A single tyrosine, the only one in the chain, sits in a helix of this bacterial helix-turn-helix transcriptional regulator, with methionines and charged residues nearby. The binder is a 116-residue nanobody, numbered sequentially rather than by an antibody scheme. Every structure here is a model, and every binding outcome is a prediction drawn from the modeled interface, not a measurement.

Target: MNRRSGCKDARFSVLTPRERDVMAYVAMGKPNKIIAAELGVSQRTIEAHRARIFQKMRVRNAVELARRLLAP

Starting nanobody: EVQLVESGGGQVETGGSLRLSCQASGSTSSIFFMAWFRQRPGKEREFVATIIIRSGSTTYGSSVKGRFTISRDNAKSTVYLQMNSLKPEDTAVYYCYANTKTGRSWGQGTQVTVSS

Structure prediction before any mutation:
Amino acid sequence: MNRRSGCKDARFSVLTPRERDVMAYVAMGKPNKIIAAELGVSQRTIEAHRARIFQKMRVRNAVELARRLLAP
Amino acid sequence: EVQLVESGGGQVETGGSLRLSCQASGSTSSIFFMAWFRQRPGKEREFVATIIIRSGSTTYGSSVKGRFTISRDNAKSTVYLQMNSLKPEDTAVYYCYANTKTGRSWGQGTQVTVSS
Repeated sequence: MNRRSGCKDARFSVLTPRERDVMAYVAMGKPNKIIAAELGVSQRTIEAHRARIFQKMRVRNAVELARRLLAP
Repeated sequence: EVQLVESGGGQVETGGSLRLSCQASGSTSSIFFMAWFRQRPGKEREFVATIIIRSGSTTYGSSVKGRFTISRDNAKSTVYLQMNSLKPEDTAVYYCYANTKTGRSWGQGTQVTVSS
């Protein structure tokens, strides 16, 4: 089982400014095509940012990311 | 740490308008983005709108797009939610949210009630 335990709080500080921009869209469930169009970059670039966001936030997917952002 | 205080909620008739405010205090330079969420009676908290503080870029939930506008006044560390063409389905507690360097902050919520 490869599920990661969440780390708290300071995790947001490890994201670059661009990764934080992308994180907002990913957490809202926007598909990569839409994010790429809105940010004026390629889908490949968004895929790379998503992968780094998931790694740095220790989540496996956008659903886990959203839950981490919204959990009380 | 960042503290958030919402205001501007209240009761309004269908078709009316309200403007919500959320004032941030504390370490406000650490804020990456701010957002509004809402919790309708018997439903889970749902996304309404977000604004990325550095770029001003906005995103809206599909049920409010075209009717609600999020904006910011960085000098006052405040974001606003202008809600137009309100419907009974918009009745909810509206929460301000900030994503910051040290984590996330939620306001206590402000009630919006839209009567038929």

Mutations always refer to the nanobody. Each mutant is built on and compared with the reference, the best design so far, which begins as the starting sequence.

The first mutant is R104I, in CDR3. Arg104 has no assignable contacts because the starting design has no reliable placement on the target. Following R104I, predicted binding is about the same, and the mutation is dropped. Ile104 rests against target Phe12, a natural partner for a hydrophobic side chain, but that seems insufficient on its own.

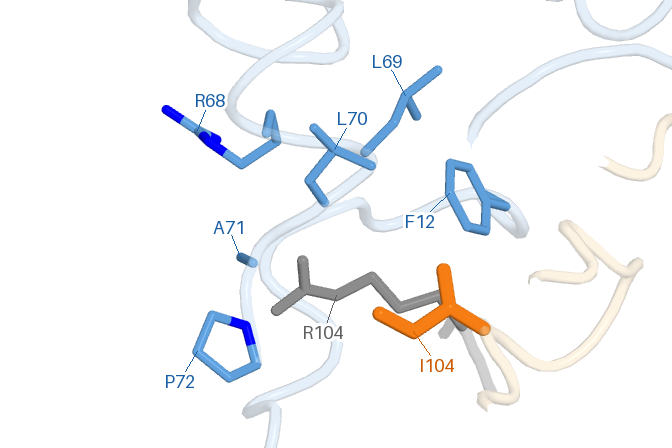
R104I near target Phe12 and Arg68 to Pro72, with the old side chain gray, the new one orange and target residues blue. Dashes in these pictures mark polar contacts in a single prediction; the description keeps to bonds found in a majority of the models.

Next, F32S in CDR1 is examined with K101E and R104K in CDR3, again with no dependable prior contacts. Predicted binding is enhanced, and this mutant becomes the reference. Lys104 hydrogen bonds to the backbone of target Arg68 and Ala71. Glu101 lies against target Arg20 and pairs backbone to backbone with Ser13, while Ser32 grazes Arg20 and Ala24. Removing a positive charge beside Arg20 may help, though no mutation is isolated.

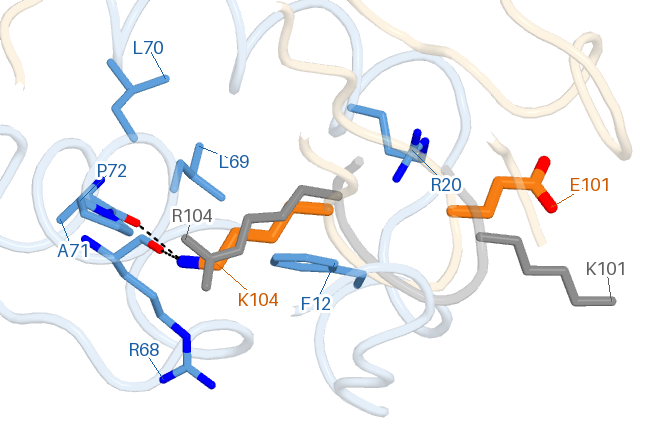
R104K and K101E with target Phe12, Arg20 and Arg68 to Pro72.

E101L replaces the glutamate that meets target Ser13 and Arg20. Swapped into the reference, it barely alters predicted binding and is not kept. Leu101 still leans on Arg20 but lacks the Ser13 bond, suggesting that neither this bond nor a negative charge is essential here.

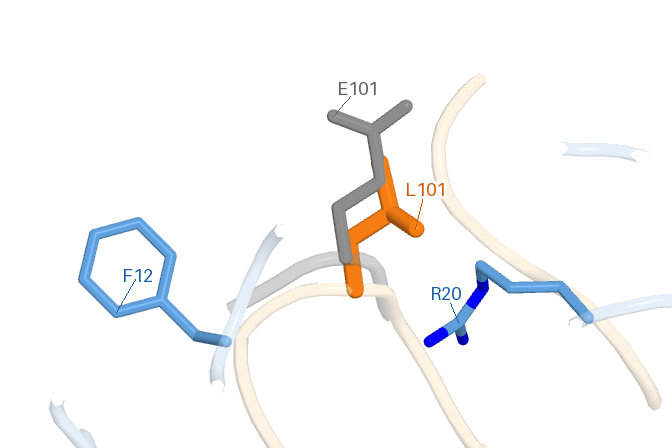
E101L beside target Phe12 and Arg20.

S30T, T59K and G103R span the three CDRs. Ser30 has no stable contact, Thr59 rests on target Met28 and Lys30, and Gly103 brushes Cys7 and Phe12. Following these mutations, predicted binding is essentially unaltered, so the reference stands. Thr30 remains unengaged, and Arg103 only grazes target Ser5 and Cys7. Lys59 touches Met28 and bonds to its backbone. Binder Ile52 also gains Met28, but Phe47 loses it and Ser57 loses target Tyr25 and Glu38, so the changes may cancel.

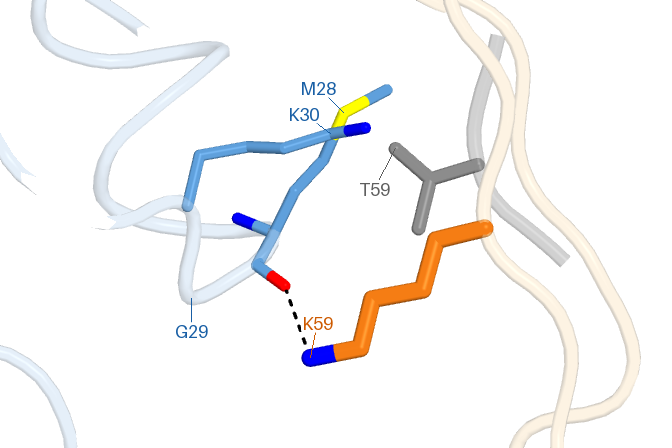
T59K beside target Met28, Gly29 and Lys30.

Here T100I is examined, at a CDR3 residue that only skims target Phe12 and Arg20. Predicted binding is largely unaffected, and Thr100 stays. Isoleucine skims the same pair, so its extra hydrophobic surface probably finds little to bury. Binder Ser57 loses its bond to target Glu38.

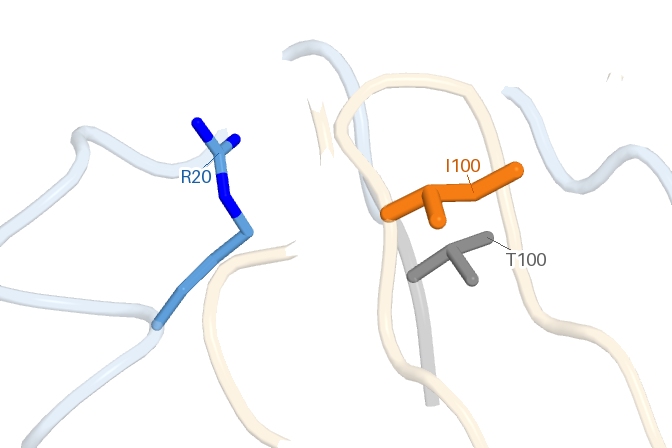
T100I near target Arg20.

E101D and T102I alter neighbors whose backbones bond to target Ser13 and Asp9, respectively. In the reference, the pair makes no real difference to computed binding and is set aside. Both bonds disappear. Asp101 sits against Arg20 and bonds to it through its own backbone, perhaps compensating, while Ile102 just reaches target Ala10 and Phe12.

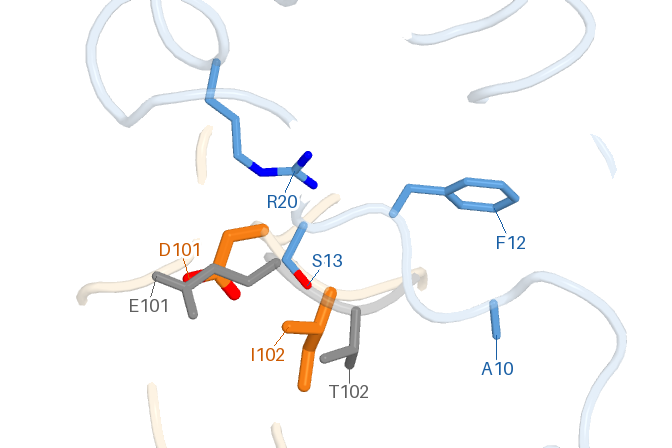
E101D and T102I with target Ala10, Phe12, Ser13 and Arg20.

E101Q, G103D and K104P follow. Glu101 meets target Ser13 and Arg20, Gly103 brushes Cys7 and Phe12, and Lys104 bonds to the Arg68 and Ala71 backbone. With these mutations, predicted binding is sharply reduced, and all are discarded. The mutant cannot be placed with confidence. Proline is a plausible culprit, since it removes the lysine amine and constrains the loop, but Asp103 near target Asp9 could also contribute.

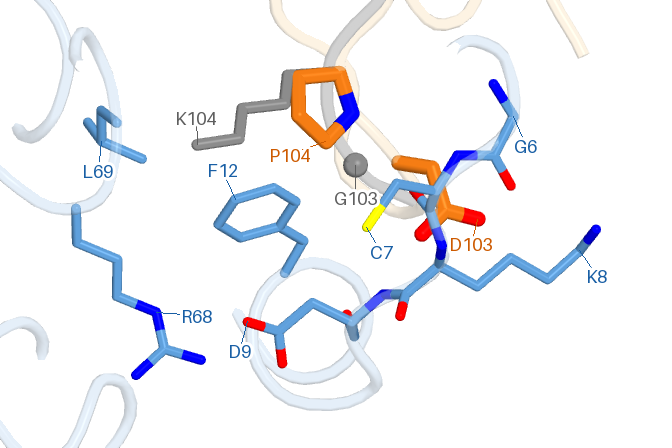
K104P and G103D, laid onto the earlier pose, with target Gly6 to Asp9, Phe12, Arg68 and Leu69.

Now F33L, T59L and E101D are examined. Phe33 in CDR1 contacts target Ala24, Thr59 contacts Met28 and Lys30, and Glu101 contacts Ser13 and Arg20. Predicted binding is little affected, and the reference holds. Leu33 trades Ala24 for Leu69, Leu59 keeps only Met28, and Asp101 preserves both partners. Binder Ile52 and Asn99 gain contacts while Phe47 and Ser57 lose some, which looks like an even exchange.

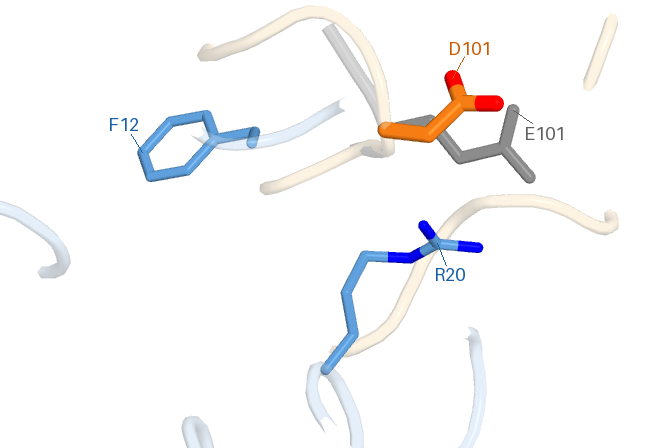
E101D beside target Phe12 and Arg20.

F33W enlarges the ring on target Ala24, and I53W replaces a CDR2 residue with no lasting contact. Swapped into the reference, they boost predicted binding, and both carry forward. Trp33 spans Ala24 and Leu69 and hydrogen bonds to the Arg20 backbone, which phenylalanine's ring cannot do. Trp53 stays unengaged, so Trp33 is the likelier contributor, though it is not tested alone. Binder Lys104 gains a backbone bond to target Cys7, Tyr60 takes over from Thr58 in bonding to target Lys30, and Ile52 and Ser57 lose some packing.

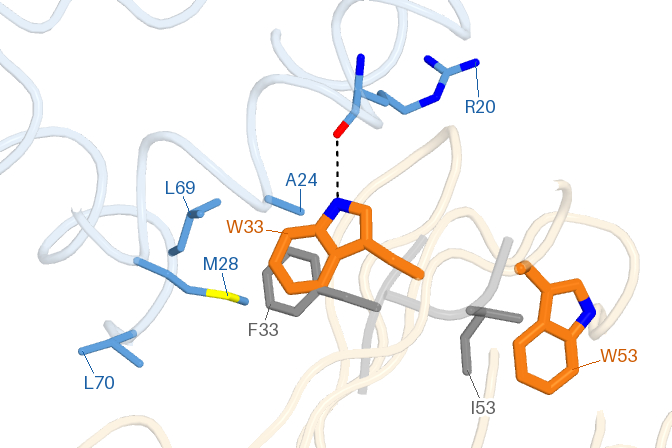
F33W and I53W with target Arg20, Ala24, Met28, Leu69 and Leu70.

G103S adds a small side chain where glycine brushes target Cys7, Asp9 and Phe12. Following G103S, predicted binding is enhanced, giving a new reference. Ser103 settles against target Lys8. In the framework, Phe37 gains target Met28 and Trp106 bonds to the Leu70 backbone, although Ser32 loses a bond to Asp21 and Asn99 leaves Phe12. Serine may steady the loop along the target's N-terminal strand without crowding it.

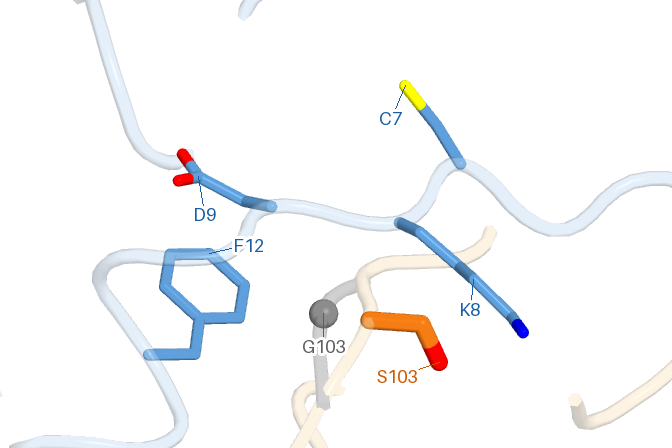
G103S beside target Cys7, Lys8, Asp9 and Phe12.

Here E101I and S105A are examined. Glu101 still meets target Ser13 and Arg20, while Ser105 in CDR3 grazes Ser5 and Gly6. Predicted binding is diminished, and neither is kept. Ile101 retains both contacts and Ala105 makes none, so local contacts explain little. Farther off, binder Trp33 and Phe37 lose target Met28 and Trp106 loses its Leu70 bond, possibly because the nanobody seats differently.

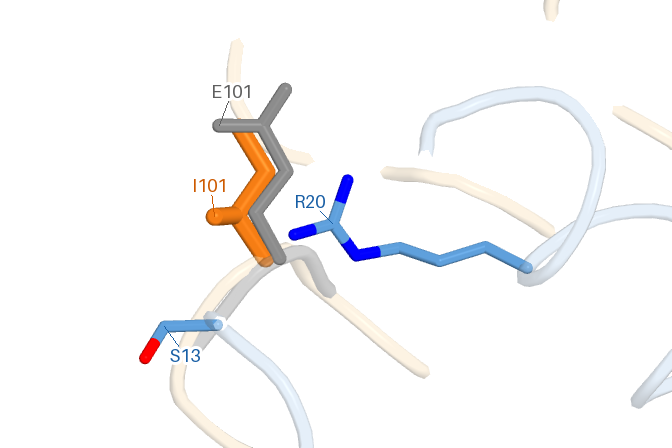
E101I beside target Ser13 and Arg20.

Y97F removes the hydroxyl from a CDR3 ring that lies on target Leu69 and Leu70 and bonds to the Leu69 backbone. Placed in the reference, it boosts predicted binding and is adopted. Phe97 keeps both leucines, and binder Lys104 now bonds to the Leu69 backbone, while Thr59 loses a bond to target Lys30. The hydroxyl seems dispensable in this background, perhaps because lysine can take its partner.

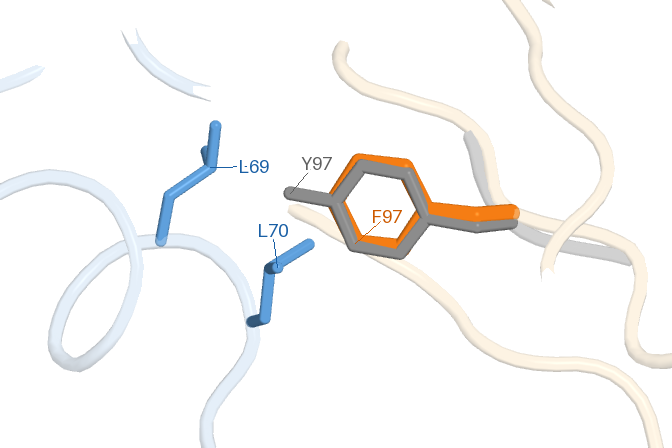
Y97F against target Leu69 and Leu70.

S32D, W33I and T59E come next. Ser32 touches target Arg20 and bonds to Asp21, Trp33 bonds to the Arg20 backbone and covers Ala24 and Leu69, and Thr59 rests on Tyr25. Following these mutations, predicted binding is greatly reduced, and they are dropped. The pose shifts, even though Asp32 and Glu59 form salt bridges with target Arg20 and Lys30. Ile33 reaches Ala24, Leu69 and Leu70 but cannot make the indole's hydrogen bond. Binder Arg54 ends up near Arg20, and Tyr60 loses its Lys30 bond. The new ion pairs apparently cannot offset this rearrangement.

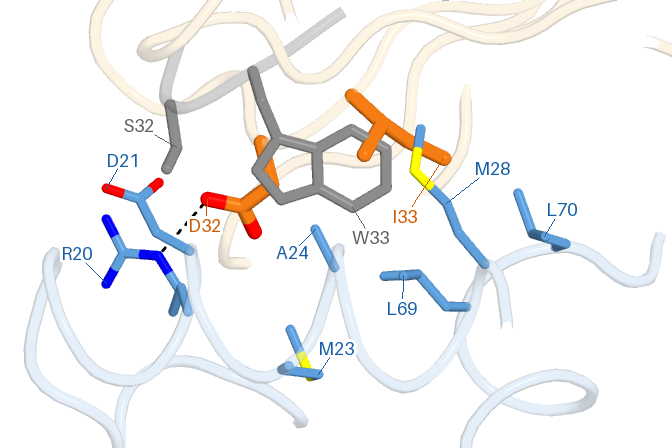
W33I and S32D with target Arg20, Asp21, Met23, Ala24, Met28, Leu69 and Leu70.

Here R54Y is examined. Arg54 in CDR2 forms a salt bridge with target Asp21 while sitting close to the like-charged Arg18. Predicted binding is severely diminished, and Arg54 stays. The mutant has no trustworthy pose. Tyrosine removes both attraction and repulsion, so the Asp21 pairing probably matters more in this reference, though the ring may also fit poorly.

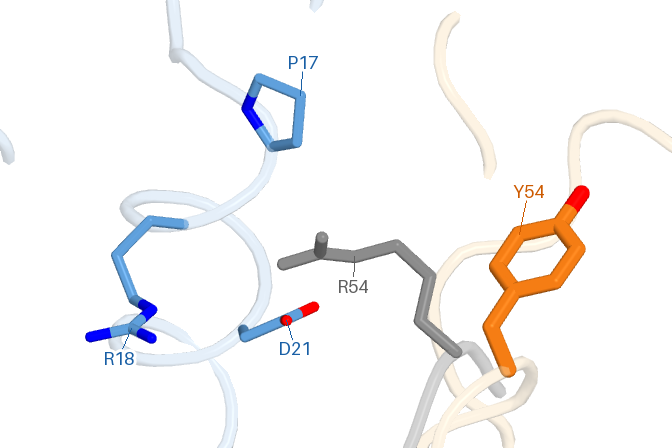
R54Y, laid onto the earlier pose, near target Pro17, Arg18 and Asp21.

F97Y, S103M and S105Q all fall in CDR3. Phe97 covers target Leu69 and Leu70, Ser103 touches Lys8, and Ser105 grazes Gly6. Swapped into the reference, they impair predicted binding and are not retained. Met103 spreads over target Gly6 to Lys8, and Gln105 bonds to Ser5. Tyr97 regains the Leu69 backbone bond as Lys104 loses it, but no longer packs against either leucine. That lost packing may outweigh the added strand contacts.

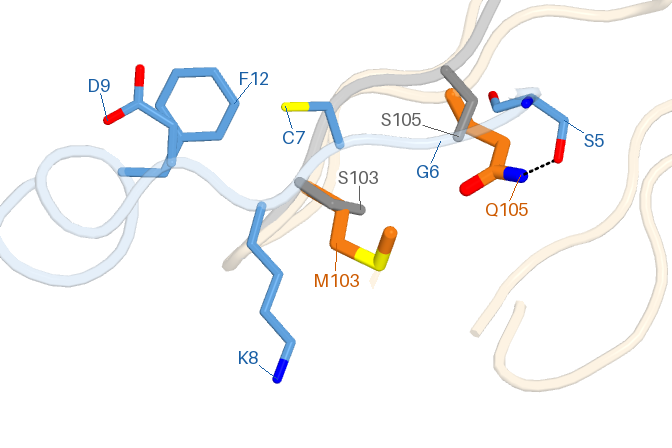
S103M and S105Q along target Ser5 to Asp9 and Phe12.

I52L, F97Y and N99L are combined next. Ile52 in CDR2 lies on target Asp21 and Tyr25, Phe97 covers the two leucines, and Asn99 in CDR3 only skims Phe12, Arg20, Met23 and Leu69. Following these mutations, predicted binding is enhanced, and all carry forward. Leu52 keeps the same partners, and Tyr97 both touches and bonds to Leu69. Leu99 packs against Phe12, Arg20 and Met23, a largely nonpolar surface that plausibly suits it better than an amide, although its effect is not isolated. Binder Ser32 and Thr59 gain bonds to target Arg20 and Lys30. Lys104 and Trp106 lose theirs to Leu69 and Leu70, and Arg54 is no longer close to Arg18.

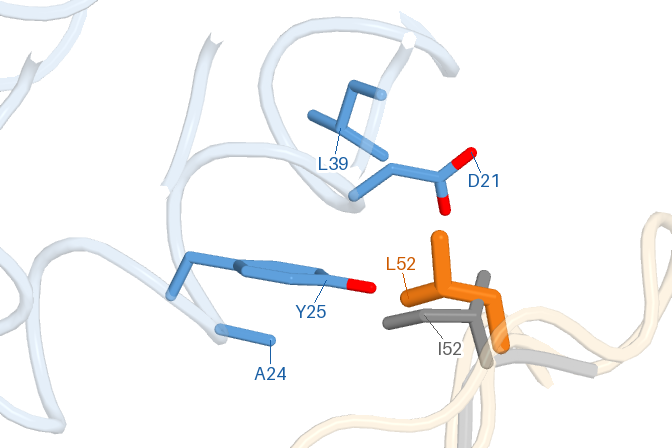
I52L with target Asp21, Ala24, Tyr25 and Leu39.

This mutant is the best overall, with a confidently modeled interface and far better predicted binding than the start. It carries F32S, F33W, I52L, I53W, N99L, K101E, G103S and R104K.

Final nanobody: EVQLVESGGGQVETGGSLRLSCQASGSTSSISWMAWFRQRPGKEREFVATILWRSGSTTYGSSVKGRFTISRDNAKSTVYLQMNSLKPEDTAVYYCYALTETSKSWGQGTQVTVSS

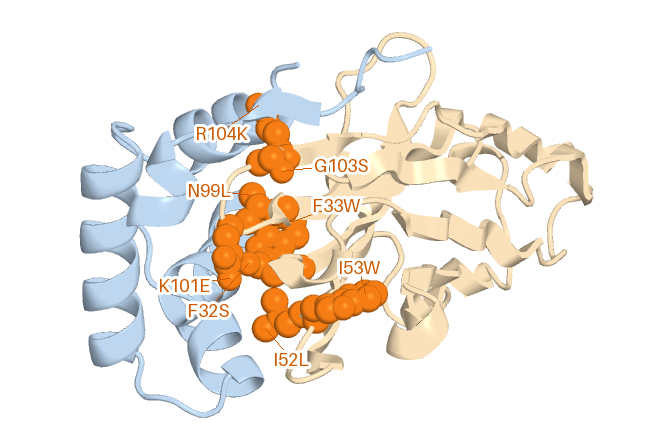
The final complex, with the target pale blue, the binder pale orange and side chains that differ from the start as orange spheres.

The predictions favor hydrophobic coverage of the target's helices, supported by hydrogen bonds to its backbone. That means tryptophan at binder position 33 over Ala24 and Leu69, leucine at 99 against Phe12 and Met23, and an aliphatic residue at 52 on Tyr25. Position 97 suits an aromatic ring that stays packed on Leu69, with or without a hydroxyl. Framework Phe37 and Trp106 cover target Leu70, and Phe47 covers Met28.

Among polar residues, the models favor Lys104 reaching the Arg68 and Ala71 backbone, small serines at 32 and 103, and Thr59 bonding to target Lys30 and Glu38. CDR3 backbone bonds to target Ser5, Cys7, Asp9 and Ser13 line the interface, while position 101 tolerates several side chains. Arg54 is worth keeping, since tyrosine there is strongly disfavored, although its salt bridge is not among the final contacts. The predictions also argue against combinations that put proline at 104, trade Trp33 away for new salt bridges, or enlarge 103 and 105 at the expense of packing on the target's leucines.